# Designing a minibinder for an immunity protein domain

## The site around an aspartate

Let's begin with an aspartate. It sits on a strand of our target, an Immunity protein 63 domain-containing protein from Nocardiaceae, and a lysine and two serines of our 69-residue minibinder converge on it. Nearby, the target's strands display a patch of aromatic side chains.

Here is the target: MRSDLRFHGPWNDRLPDPVPVVHRDLDVSVGGRELTTLTREHLEYWVRRIELEQPGNTFMVVDRPDEPGYIQTYRNSATDFYLEWSDAPPPAPSRQTVVNDEAQIVALLWAWLEGDYTELDALDWESFDRVTGDILS

And here is the starting binder: MKYFSVEIDGERFIVTEKPSGSLKARAENGSRAYYLPNSILKIIEPDGSYRQVPVVYLELKPITEEEAQ

Every structure and binding change here comes from computation, with nothing measured at the bench. We compare each mutant with the reference, meaning the best design so far, and every swap is in the binder.

## The acidic and aromatic patches

We start with Glu17Trp, on the binder's second strand, where the glutamate only grazes target Pro89 and Pro90. The mutant's complex is predicted to be looser than the reference's. No reliable pose emerges, and such faint original contacts don't explain the loss.

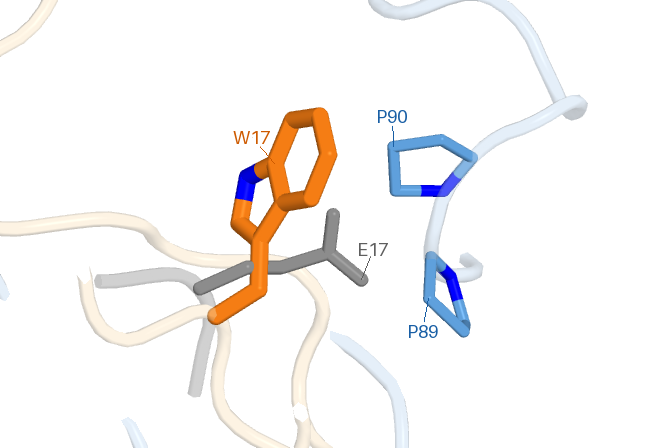
Glu17Trp beside target Pro89 and Pro90, with the old side chain gray, the new one orange and target residues blue. These views use one predicted model apiece and draw its polar contacts as dashes; the discussion ignores those that don't recur across predictions.

On the fourth strand, Leu36Tyr replaces a leucine resting against target Phe59 and Tyr74. With this swap, the binder is expected to hold more loosely. Its placement is uncertain, but a rigid, hydroxyl-bearing ring may fit between those aromatics less well than leucine.

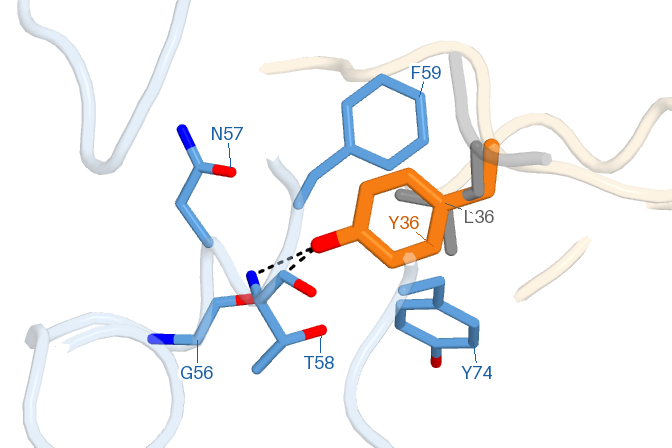
Leu36Tyr with target Gly56, Asn57, Thr58, Phe59 and Tyr74.

Lys18Val changes a second-strand lysine that forms salt bridges with target Asp27 and Asp63, our opening aspartate. According to the prediction, it makes the binder far worse at holding the target. We get no trustworthy pose, though a short, neutral valine presumably forfeits both charge pairs.

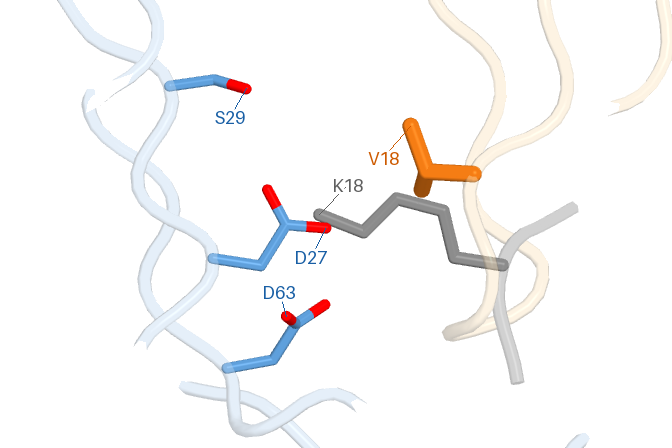
Lys18Val with target Asp27, Ser29 and Asp63.

Lys18Thr offers those same aspartates a small polar side chain in place of their lysine partner. This one is flagged as probably far looser than the reference, again without a dependable pose. A hydroxyl apparently cannot stand in for lysine's reach and positive charge.

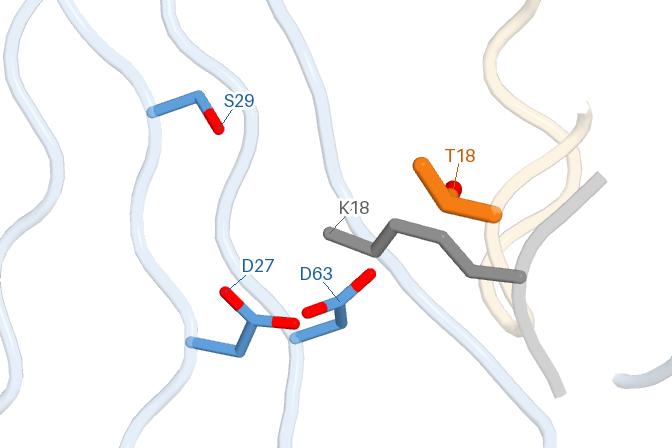
Lys18Thr laid onto the reference pose, with target Asp27, Ser29 and Asp63.

Leu36Pro returns us to the leucine lying on target Phe59 and Tyr74. This mutant is predicted to bind far less strongly. Its contacts are unresolved, but proline lacks a backbone NH and may distort the strand while also giving up leucine's packing.

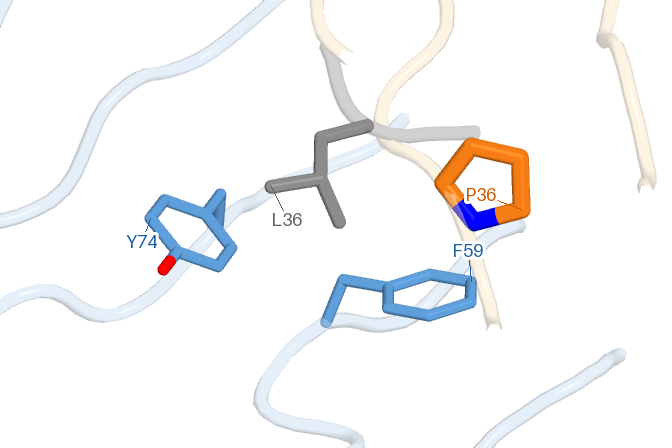
Leu36Pro laid onto the reference pose, with target Phe59 and Tyr74.

## The loop beside the aromatic patch

Still on the starting design, Asn38Arg changes a loop residue that hydrogen-bonds to target Gln96 and, through its backbone, to target Glu84. Per the model, the swap probably enhances recognition of the target.

The arginine lies against Gln96 and forms a salt bridge with target Glu126, while binder Tyr57 gains packing and a backbone hydrogen bond with target Val131. Reaching that acid plausibly helps in this pose. We carry Arg38 forward.

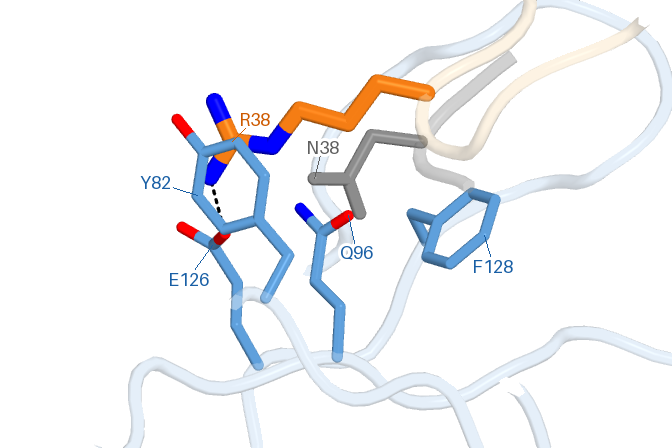
Asn38Arg with target Tyr82, Gln96, Glu126 and Phe128.

Arg38Gln trades that arginine, with its contacts to target Gln96 and Glu126, for a neutral amide. The modelled complex is likely looser than the reference's. Glutamine still touches Gln96, but the salt bridge goes, which may account for the drop. Binder Gln52 and Tyr57 also lose hydrogen bonds to the target.

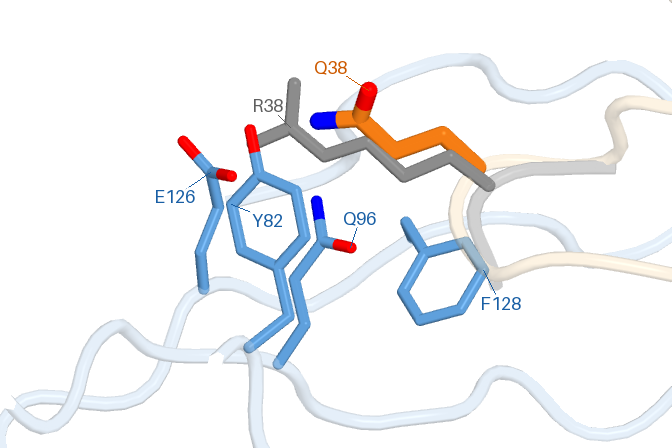
Arg38Gln with target Tyr82, Gln96, Glu126 and Phe128.

## The turn over the aspartate

Ser20Arg alters a loop serine that hydrogen-bonds to target Asp63, nestles against Tyr70, and pairs its backbone with target Glu67 and Gly69. For this swap, the prediction is much looser binding. No clear pose results; arginine is probably too large for a turn held so close to the target.

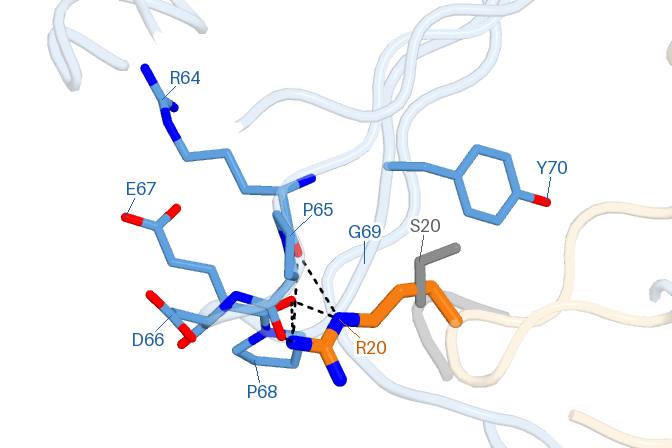
Ser20Arg with the target stretch from Arg64 to Tyr70.

Next door, Gly21Glu adds a side chain where the binder's backbone hydrogen-bonds to target Arg130. According to the prediction, the binder becomes far worse at holding on. The pose is uncertain, but this position may need glycine's small size or backbone freedom.

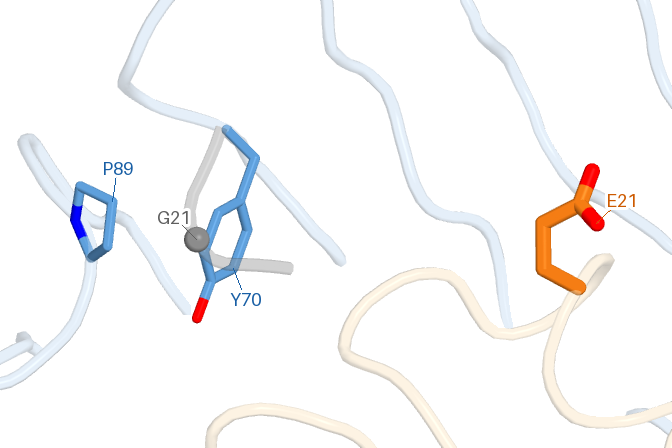
Gly21Glu laid onto the reference pose, with target Tyr70 and Pro89.

## Across the binder's sheet

Leu36Val+Arg38Asn changes both the leucine on target Phe59 and Tyr74 and the arginine on target Gln96 and Glu126. The pair is flagged as probably looser than the reference.

Valine keeps both aromatic partners, while asparagine merely brushes its surroundings and makes no salt bridge. Binder Lys18, Ile44 and Tyr57 lose contacts too. We can't assign the loss to either swap alone.

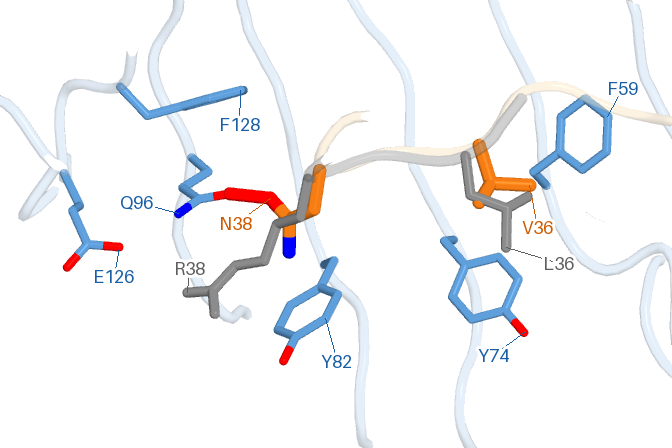
Leu36Val+Arg38Asn with target Phe59, Tyr74, Tyr82, Gln96, Glu126 and Phe128.

On the fifth strand, Lys42Leu replaces a lysine that hydrogen-bonds to the backbone of target Pro55 and Gly56. This mutant is expected to bind far less strongly.

Leucine settles against target Gly56 and Phe59, and binder Tyr50 also reaches Gly56, but binder Ser20, Arg38 and Ile44 lose packing. The target's exposed loop backbone probably prefers a polar neighbour.

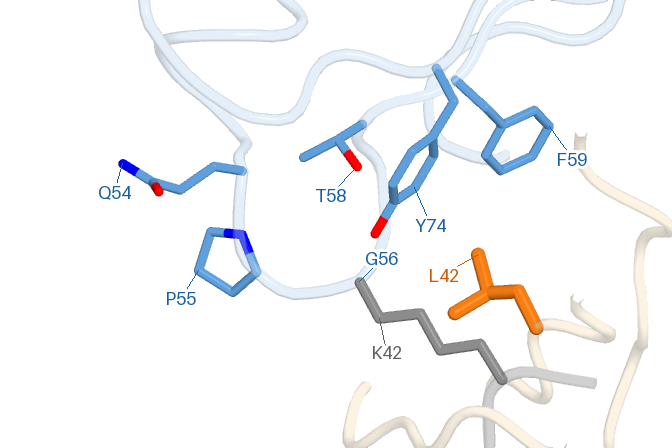
Lys42Leu with target Gln54, Pro55, Gly56, Thr58, Phe59 and Tyr74.

Gly21Ile+Leu58Ala changes the glycine bonded to target Arg130, plus a loop leucine that touches target Val131 and pairs with its backbone. Per the model, the combination probably impairs recognition severely. It yields no convincing pose. Crowding at binder position 21 would fit the glutamate result, but trimming the leucine could contribute.

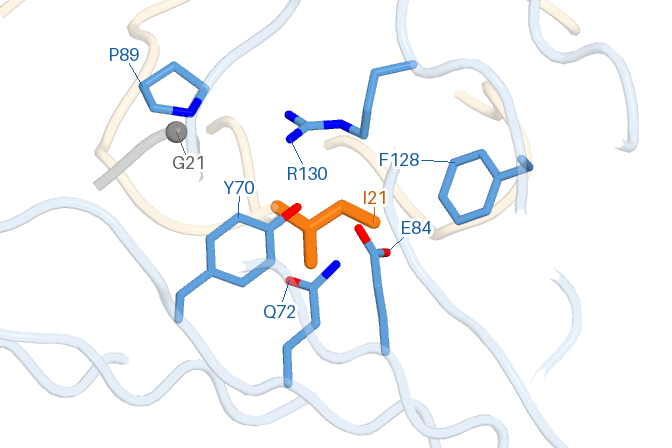
Gly21Ile laid onto the reference pose, with target Tyr70, Gln72, Glu84, Pro89, Phe128 and Arg130.

Leu36Met puts a flexible, unbranched side chain where leucine meets target Phe59 and Tyr74. The complex is predicted to be far looser than the reference's. With no reliable contacts to inspect, we can only infer that leucine's shape matters as well as its hydrophobicity.

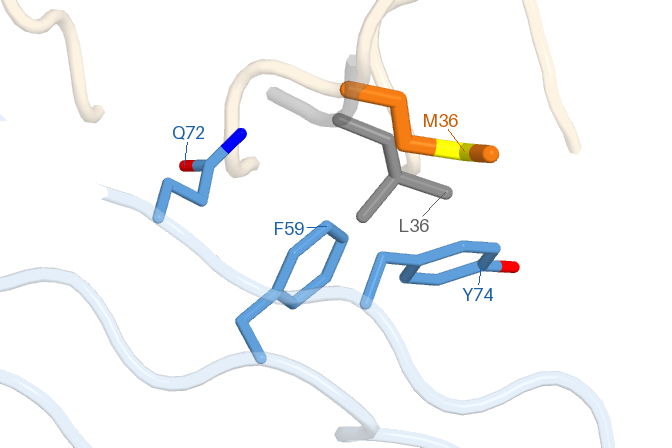
Leu36Met with target Phe59, Gln72 and Tyr74.

## The target's C-terminal segment and the edges of the site

Val56Pro changes a binder loop residue that leans on target Thr132. With this swap, the binder is expected to hold more tightly.

Proline keeps that contact, binder Tyr57 gains a backbone hydrogen bond with target Arg130, and binder Leu58 now touches Thr132. Some contacts from binder Lys18, Lys42 and Ile44 slip away. Proline may stiffen the loop in a shape suited to backbone pairing, and it joins Arg38 in the reference.

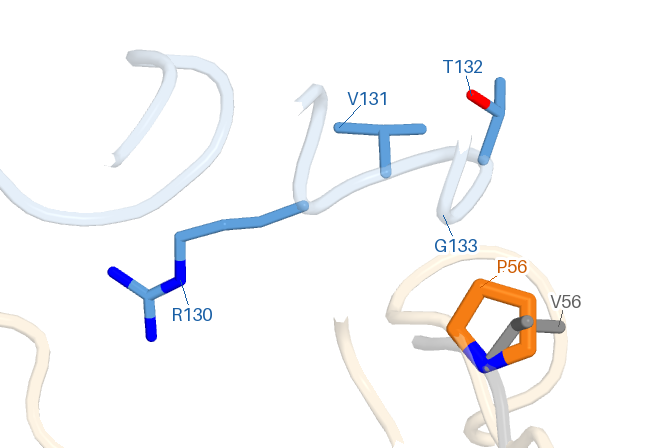
Val56Pro with target Arg130, Val131, Thr132 and Gly133.

Ser31Ala+Arg38Asn changes a loop serine with no lasting target contact, along with the arginine, which now rests on target Gln96, Phe128 and Ile135. According to the prediction, the binder is about as good at holding the target as before.

Alanine makes no steady contact either, and asparagine's backbone hydrogen-bonds to Gln96. Arginine lacks its salt bridge in this reference, so losing it may cost little, though the swaps aren't separated. The reference stays.

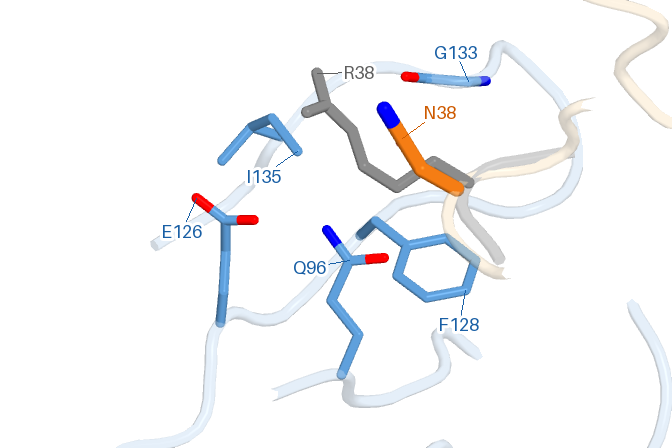
Arg38Asn with target Gln96, Glu126, Phe128, Gly133 and Ile135.

Lys42Gln+Leu58Arg replaces a lysine that now only skims target Gln54 and Thr58, and a leucine that lies on target Val131 and Thr132. This pair is flagged as probably tighter than the reference in the prediction, and we keep both swaps.

Glutamine hydrogen-bonds to target Tyr74 and the backbone of target Gly56. Arginine preserves leucine's packing and its backbone pairing with Val131. Binder Tyr35, Leu36 and Pro37 gain contacts with target Gln72, Phe59 and Glu84, respectively. Glutamine's bonds offer a plausible reason, but neither swap is tested alone.

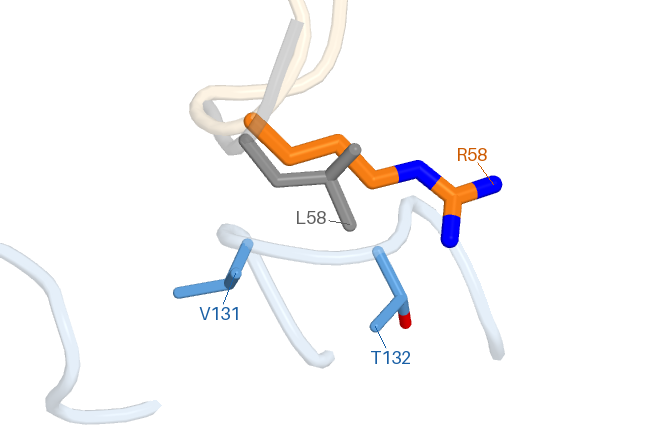
Leu58Arg with target Val131 and Thr132.

## The whole interface

Our best design carries Asn38Arg+Lys42Gln+Val56Pro+Leu58Arg. It is predicted to bind far better than the start, with a confidently modelled interface.

Here is its sequence: MKYFSVEIDGERFIVTEKPSGSLKARAENGSRAYYLPRSILQIIEPDGSYRQVPVPYRELKPITEEEAQ

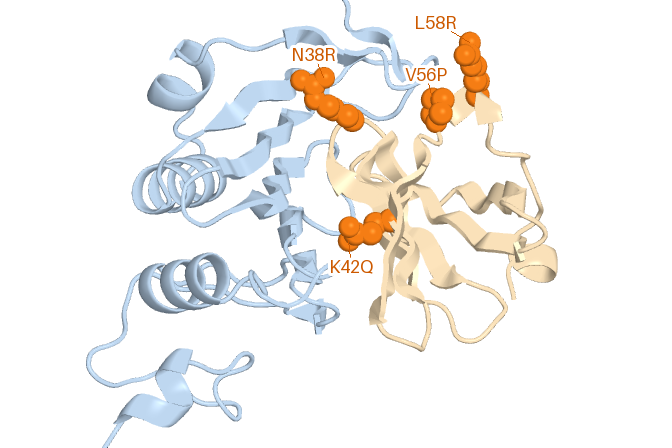
The final complex, with the target pale blue, the binder pale orange and side chains that differ from the start as orange spheres.

So what does this target want? At its Asp27 and Asp63, the predictions favor a long, positive partner, binder Lys18, over valine or threonine. They favor a compact turn at binder Ser20 and Gly21, so avoid bulk there. Against target Phe59 and Tyr74, they favor binder Leu36 over tyrosine, proline and even methionine.

At binder position 38, the predictions favor arginine within reach of target Glu126, although its advantage seems to depend on the surrounding design. At binder position 42, they favor a polar hydrogen-bond donor and disfavor leucine, with Gln42 supported only alongside Arg58. And along target Arg130 to Thr132, they favor proline at binder position 56, followed by a loop that pairs with the target backbone to backbone.